Q: A leucine in one of the target's loops sits beside a tyrosine, a methionine and a pair of glutamates. How does a binder meet such a site? The target is a J domain-containing protein from the DPANN group, and its partner is a 94-residue minibinder.

Target sequence: MVTIREHEFKQVIIRDSYNRRALQYTNKIISNLRKFGLTEDDIDISIEKITFRKAQASVSWYMLEEHLFFSYNGAGKFVENLAMVAEVMEYFTDMLSENKITPEKFVELFAEDNDILDQRKKAREIMGVEENSTDFEEIHKNYKKLSIEHHPDMPKGNTELFKKINNAHKVLRKELNEA

Starting binder: SEEERRERFRRQLERFLRRARRDADQLVRFAIFLARILRDRLRKILRSRDEDNREEGLRELRETAERDARFMIEALIKFIRKKARQFMQILRDL

The two are predicted to dock like this:
Amino acid sequence: MVTIREHEFKQVIIRDSYNRRALQYTNKIISNLRKFGLTEDDIDISIEKITFRKAQASVSWYMLEEHLFFSYNGAGKFVENLAMVAEVMEYFTDMLSENKITPEKFVELFAEDNDILDQRKKAREIMGVEENSTDFEEIHKNYKKLSIEHHPDMPKGNTELFKKINNAHKVLRKELNEA
Amino acid sequence: SEEERRERFRRQLERFLRRARRDADQLVRFAIFLARILRDRLRKILRSRDEDNREEGLRELRETAERDARFMIEALIKFIRKKARQFMQILRDL
């Protein structure tokens, strides 16, 4: 039994038919989320090679002007993690459909966690931009300057800081949907 | 070049309008989803033989309906504010 969002779920063990099961779980997740009027374009489910061990499975979706997210990595196989994502999504979408939780609570349970919000704030701090900046051109320009200045091959280079700069840029590129 | 900026503006505007329409449709569909839940609960309450249970059920349903309406109003306000900011940013980049 695994406790997720204060509810217990049974860990699924899967031994065969990985591709077929992964498709089934993906369709189940999409079907449950479509109850709220979402289209497949609003839903992003992680796609991993099913043979990868300990691969994280995740779903993110855009709903009611919020970015919502859930991931799971407690099992050894991607398909088992994806099965858990499907079970969690089914349970909580059913809870909302049966009015056992409020729309506010549902959004709260799946809002991007505070760690992601902290990462985004720290990333802007590292990039030297305003806390709420959405100006990716400025962010990228500052990234280039910082990357050159702190590159490990430079006399004043710092490998740890260089890694932080690269990670901060990656975090903000994902948030602002930039390439 | 000025032509490249106008083409970028047109593509940004088209993407913005398509996304705004999709998000507005989503809000409407979610409001309908909530309304269907209230309808189904009302039907169940009205089938109850116990008058006290019917009265309590109707009171709870009214409270839920008011909370759902407030939630949707807040979501609509968020939608309008966000789309206004996005549109103004597109104009500034022009």

A: That leucine, Leu64, forms a hydrophobic patch with the target's Phe36, Met63, Leu96 and Pro103, bordered by acidic residues. The binder lays two helices against it. Every structure and outcome here comes from computation, not from measurement.

Q: In the first trial, what does mutating the binder's Phe71 to Lys do to affinity?

A: It sharply reduces predicted affinity. Phe71, on helix 2, rests against the target's Leu64, Pro103 and Glu104. With lysine there, no reliable binding arrangement emerges, probably because a flexible, charged chain cannot cover the leucine and proline as the ring does.

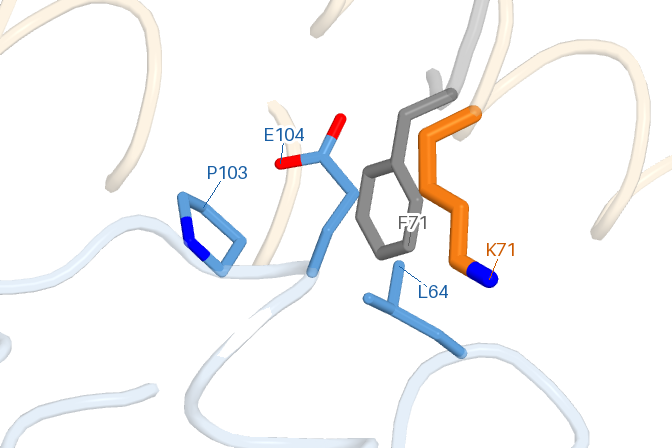
Phe71 to Lys, with the old side chain in gray, the new one in orange, and target Leu64, Pro103 and Glu104 in blue. These views use one predicted model apiece and draw its polar contacts as dashes; the text goes by what most predictions agree on, which may be fewer bonds.

Q: With Arg22 to Thr and Phe33 to Tyr, does the binder hold more tightly or more loosely?

A: Far more loosely, by prediction. Both lie on helix 1. Arg22 forms salt bridges with the target's Asp41 and Asp42, which threonine loses. Phe33 lies against target Phe36, Leu96 and Ser97; tyrosine keeps Phe36 and hydrogen-bonds to the Ser97 backbone, but loses Leu96. Either mutation could be responsible.

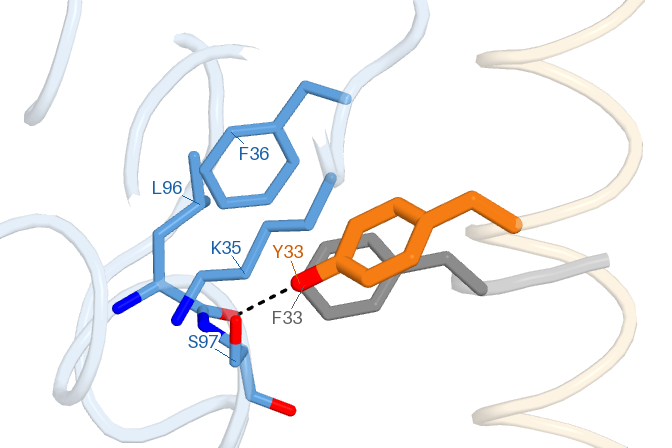
Phe33 to Tyr beside target Lys35, Phe36, Leu96 and Ser97.

Q: If I drop Arg41 to Ser from a test panel, do I miss a better binder?

A: No, it is expected to bind about the same. Serine gives up this helix 1 position's contact with target Asn99, while the binder's Arg67 gains a hydrogen bond to that residue, perhaps compensating. The starting sequence remains the best design so far.

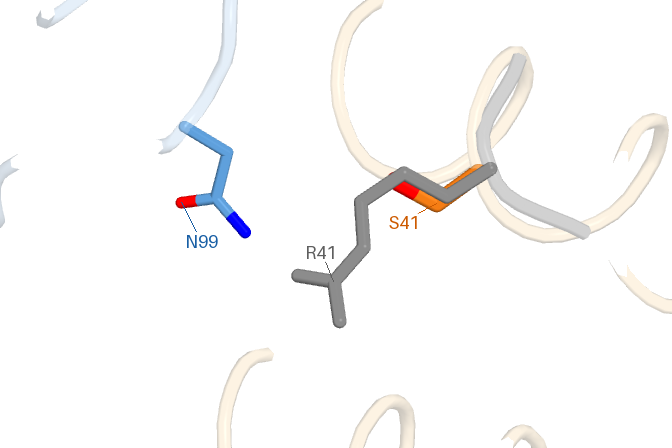
Arg41 to Ser beside target Asn99.

Q: What does Phe33 to Tyr do to affinity on its own?

A: Predicted affinity falls steeply, and the complex cannot be modelled with confidence. The only addition is a hydroxyl, which may be too polar or too bulky beside the target's Phe36 and Leu96. This mutation could account for the earlier pair's loss, leaving the effect of Thr22 unknown.

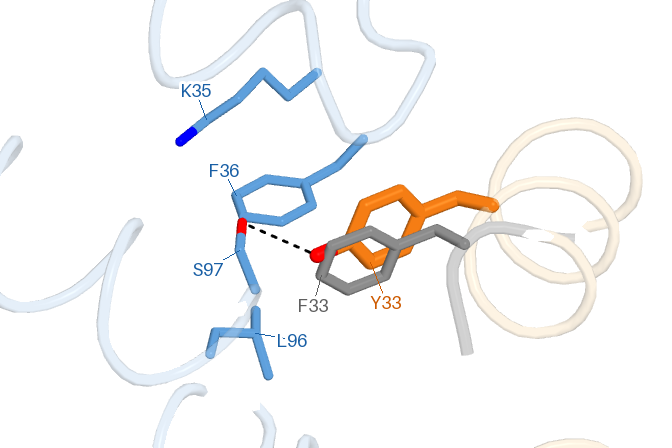
Phe33 to Tyr with target Lys35, Phe36, Leu96 and Ser97.

Q: Is binding tighter or looser with Gln12 to Arg and Ile37 to Val?

A: Tighter in the prediction, so both helix 1 mutations are carried forward. The contacts do not explain the gain: neither residue at position 12 steadily meets the target, and valine touches target Ser97 and Asn99 just as isoleucine does.

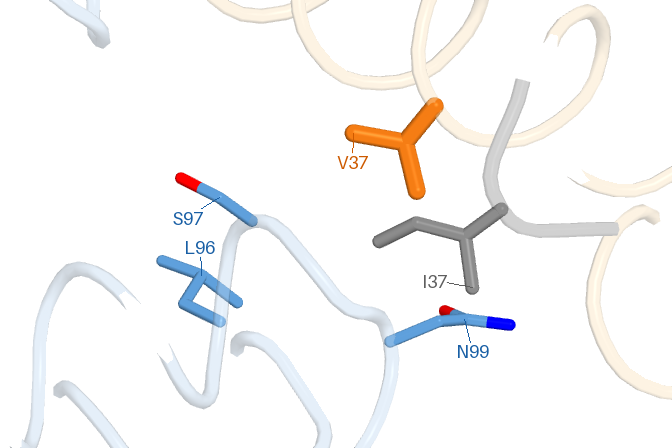
Ile37 to Val near target Leu96, Ser97 and Asn99.

Q: Would skipping Arg11 to Lys mean missing a better binder?

A: No, computed binding is about level with the best design so far, and arginine stays. On helix 1, Arg11 has no lasting partner, and lysine only grazes target Glu137. The swap preserves the positive charge, so the target probably sees little difference.

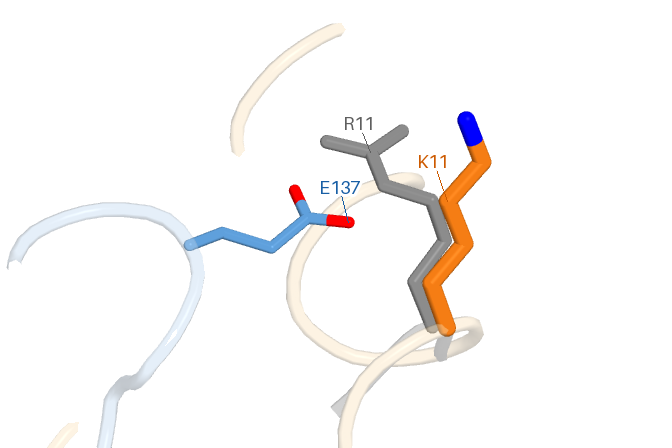
Arg11 to Lys near target Glu137.

Q: How do Asp23 to Ala, Met72 to Trp and Phe79 to Ser together affect affinity?

A: They leave predicted affinity about where it is and are not kept. On helix 1, Ala23 removes a negative charge near target Glu65 but gives up contact with target Tyr62. On helix 2, Ser79 still touches Glu65 and adds a hydrogen bond, while position 72 stays out of steady contact. Elsewhere, binder Arg19 gains a salt bridge to target Glu178, but binder Phe30 and Leu34 lose target Leu96 and Pro103, respectively. Gains and losses may cancel.

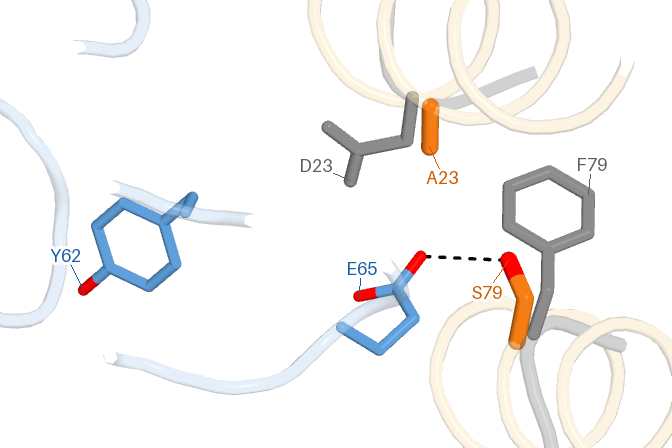
Phe79 to Ser and Asp23 to Ala beside target Tyr62 and Glu65.

Q: Do Arg12 to His, Arg15 to Lys and Lys82 to Met tighten or loosen binding?

A: Neither; modelled binding is similar, and none is retained. Two previously unengaged helix 1 positions find partners: His12 hydrogen-bonds to target Asp135, and Lys15 pairs with target Glu178. On helix 2, however, Lys82 by now has a salt bridge to target Glu65, which uncharged methionine cannot make. That loss may offset the new contacts.

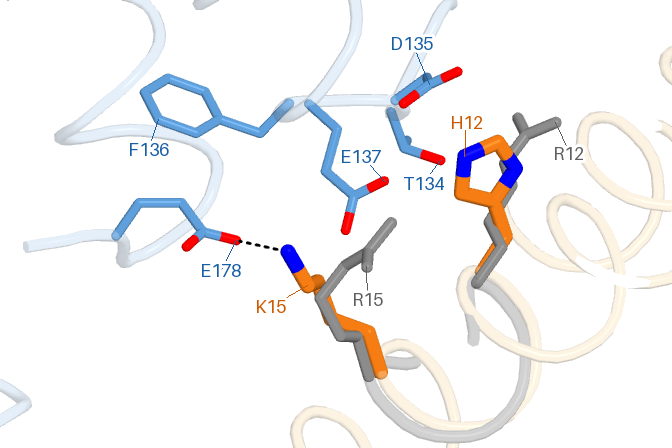
Arg15 to Lys and Arg12 to His near target Asp135, Glu137 and Glu178.

Q: Suppose I leave out the variant with Leu27 to Gln and Phe30 to Leu. Am I missing an improvement?

A: No, predicted binding declines drastically, with no trustworthy placement on the target. On helix 1, Leu27 touches target Leu64, and Phe30 nestles among target Phe36, Met63, Leu64, Leu96 and Pro103. A polar glutamine and a smaller leucine plausibly cover this patch poorly, though their effects cannot be separated.

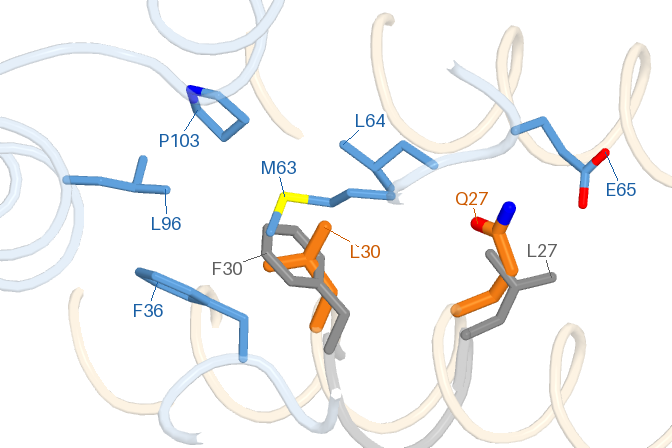
Phe30 to Leu and Leu27 to Gln among target Phe36, Met63, Leu64, Leu96 and Pro103.

Q: What does Phe30 to Trp do to affinity?

A: It greatly lowers computed affinity, and the binder's position becomes uncertain. Tryptophan is also aromatic and hydrophobic, so shape is the likely issue: its double ring may not fit the space that phenylalanine fills.

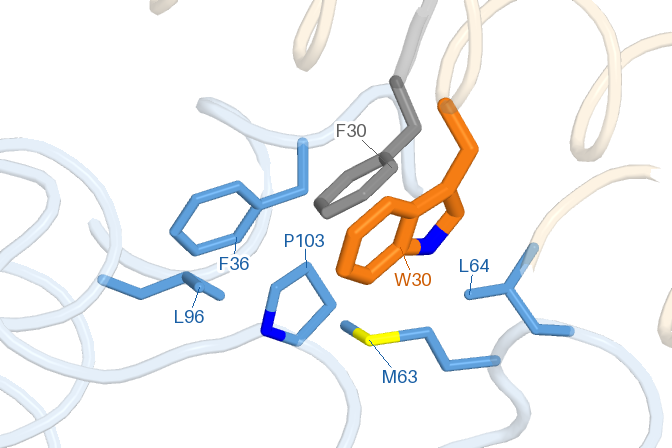
Phe30 to Trp among target Phe36, Met63, Leu64, Leu96 and Pro103.

Q: Does the variant with Arg8 to His, Ala20 to Ile and Arg67 to Gly bind more tightly or more loosely?

A: More tightly, as predicted, and it becomes the best design so far. On helix 1, His8 hydrogen-bonds to target Asp135 where arginine has no stable partner, and position 20 remains unengaged. On helix 2, Gly67 loses arginine's contact with target Thr102 and only skims Glu104. Binder Gln26 and Lys82 also gain packing against target Met63 and Glu65, respectively. The helices may settle more snugly, but no single mutation can take the credit.

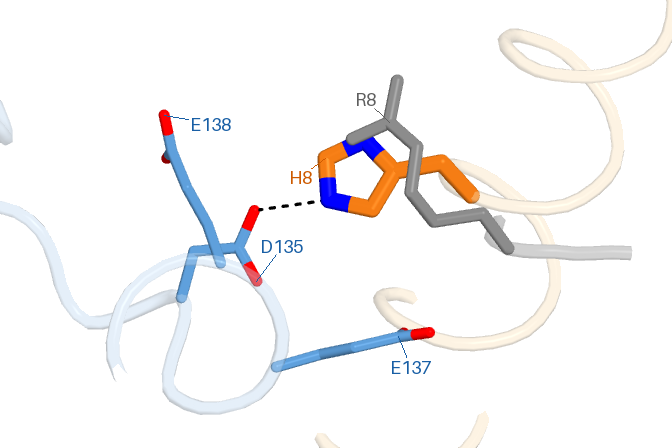
Arg8 to His near target Asp135, Glu137 and Glu138.

Q: Would passing over Arg22 to Leu with Phe71 to Ile cost me a better binder?

A: No, expected binding is far weaker, without a dependable model of the complex. At this stage Arg22 only brushes target Asp41, Asp42 and Asn177, whereas Phe71 presses against target Leu64, Pro103, Glu104 and Val107. Losing the ring is a plausible cause, consistent with the Lys71 trial, but leucine beside the aspartates may also hurt.

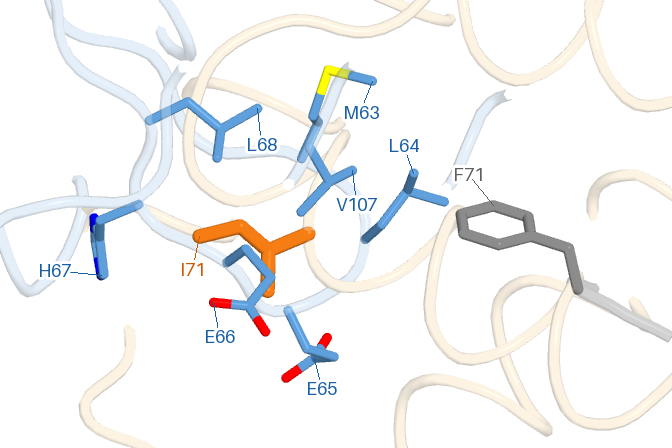
Phe71 to Ile, overlaid on the earlier design's pose, near target Leu64, Glu66 and Val107.

Q: What happens to affinity with Val37 to Ile, Phe79 to Val and Lys82 to Phe?

A: Predicted affinity drops, so these are set aside. Ile37 reaches target Asn99 as well as Ser97, and Val79 still touches target Glu65. Phe82 lies against target Glu65, Arg120 and Glu175 but loses lysine's salt bridge. Binder His8, Arg12 and Arg15 also gain contacts, so touching more of the target is no guarantee. The lost charge pair may matter, although the Met82 variant loses it without an overall decline.

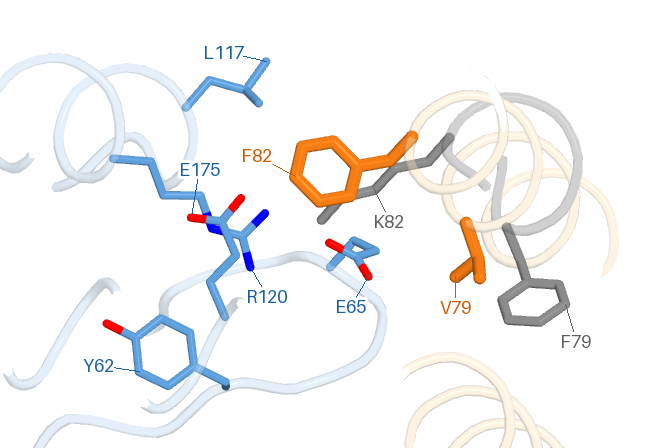
Lys82 to Phe and Phe79 to Val near target Tyr62, Glu65, Arg120 and Glu175.

Q: Is the hold tighter or looser with Arg12 to Glu, Phe30 to Leu and Asp68 to Glu?

A: Much looser in the model, which finds no convincing fit. Arg12 now forms a salt bridge with target Asp135, which glutamate would tend to repel. Asp68, on helix 2, hardly meets target Pro103. Leu30 again accompanies a large loss, suggesting an underfilled hydrophobic patch, though neither trial isolates it.

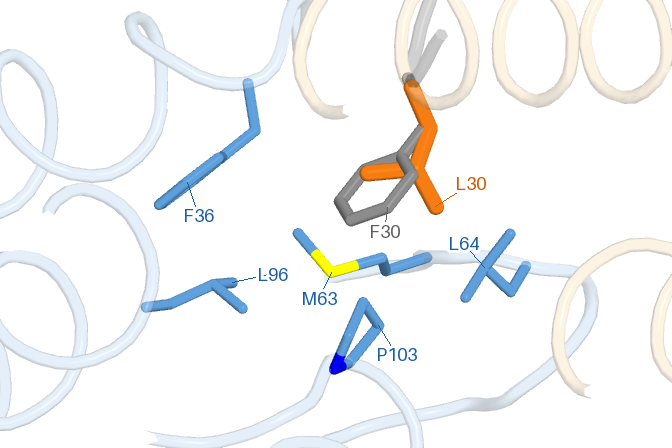
Phe30 to Leu among target Phe36, Met63, Leu64, Leu96 and Pro103.

Q: If I omit Phe87 to Leu, do I overlook a better binder?

A: No, its predicted binding is about the same, and Phe87 stays. Neither side chain at this helix 2 position engages the target steadily, which probably explains the tolerance. Binder Arg12 picks up a hydrogen bond to target Thr134, without evident benefit.

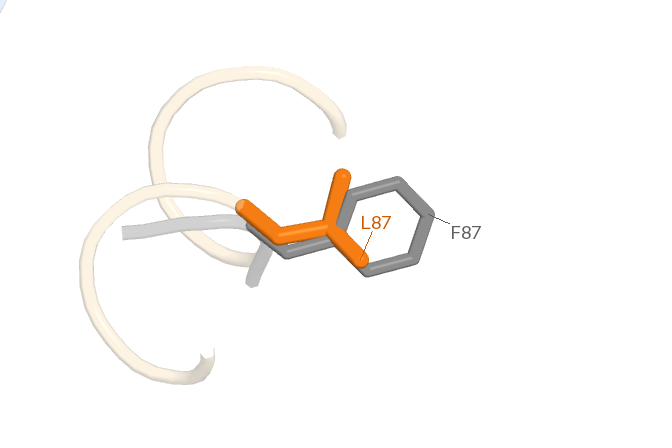
Phe87 to Leu, with no target residue near enough to be drawn.

Q: What do Arg19 to Phe, Gln26 to Leu and Lys78 to Met do to affinity?

A: They cut predicted affinity severely, leaving no well-defined complex. Arg19 on helix 1 and Lys78 on helix 2 form salt bridges with target Glu178 and Glu66, respectively. Gln26, on helix 1, hydrogen-bonds to target Asp42 and to the backbone of Tyr62 and Leu64. The hydrophobic replacements cannot supply these bonds, which likely explains the decline, though each one's share is unknown.

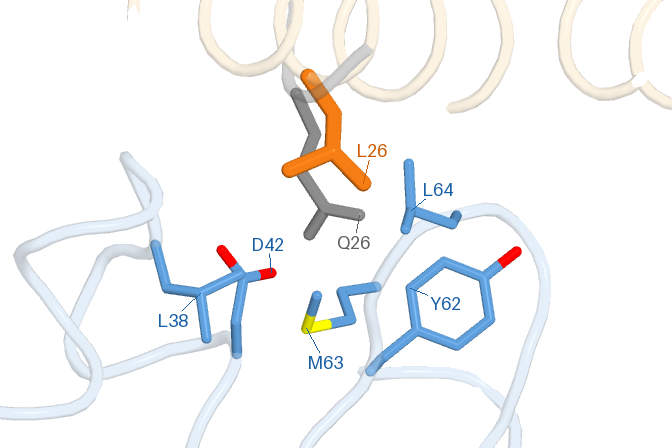
Gln26 to Leu, overlaid on the earlier design's pose, with target Leu38, Asp42, Tyr62, Met63 and Leu64.

Q: Does Gln86 to Ile make binding tighter or looser?

A: Tighter, according to the prediction, and it is kept. Both side chains at this helix 2 position merely graze target Thr134, so local contacts offer no explanation. Elsewhere, binder His8 gains contact with target Glu137, and binder Arg22 settles against target Asp41 and hydrogen-bonds to its backbone. The effect may be indirect.

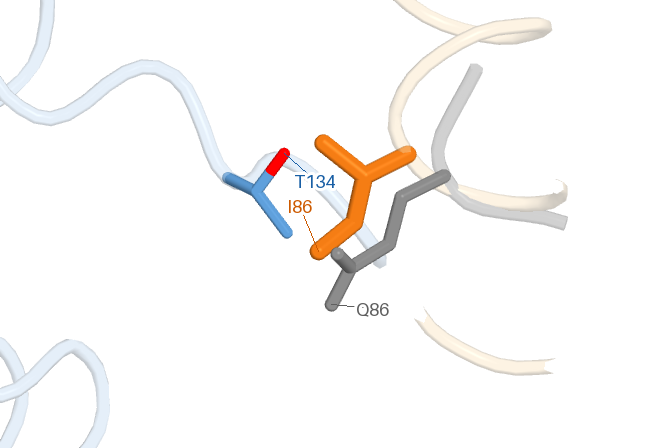
Gln86 to Ile near target Thr134.

Q: Which design comes out best overall?

A: That one, which is predicted to bind far better than the start. It carries Arg8 to His, Gln12 to Arg, Ala20 to Ile, Ile37 to Val, Arg67 to Gly and Gln86 to Ile.

Final binder: SEEERREHFRRRLERFLRRIRRDADQLVRFAIFLARVLRDRLRKILRSRDEDNREEGLRELRETAEGDARFMIEALIKFIRKKARIFMQILRDL

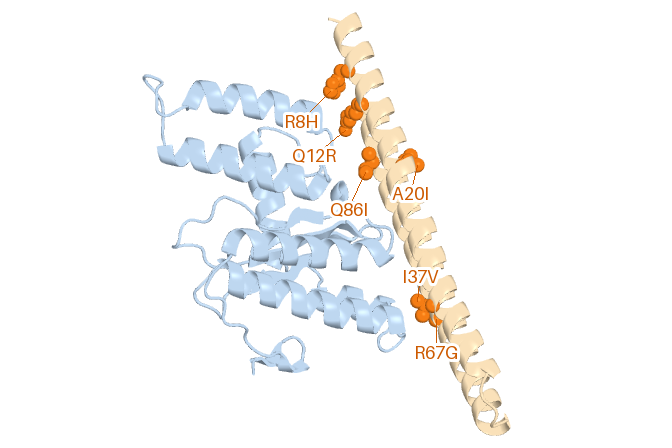
The whole final complex, with the target in pale blue, the binder in pale orange and side chains that differ from the start as orange spheres.

Q: So what does this target want from a binder?

A: The predictions favor phenylalanines at binder positions 30, 33 and 71, covering the patch around target Phe36, Leu64, Leu96 and Pro103, flanked by the binder's aliphatic Leu27, Leu34 and Val37. They argue against a larger ring at 30, a hydroxyl on the ring at 33 or lysine at 71, each costly on its own. Variants with Leu30 or Ile71 also fare badly.

Around that core, they favor polar and positive side chains facing the acidic rim, though this evidence comes from combined mutations. Binder Gln26 links target Asp42 with the backbone around Leu64, binder Lys78 and Lys82 meet target Glu66 and Glu65, and binder His8 and Arg12 reach target Asp135. Making positions 19, 26 and 78 hydrophobic together is best avoided. Binder positions 11, 41 and 87 tolerate the replacements tried, and every predicted gain comes from changes outside the core that leave the three phenylalanines and Gln26 in place.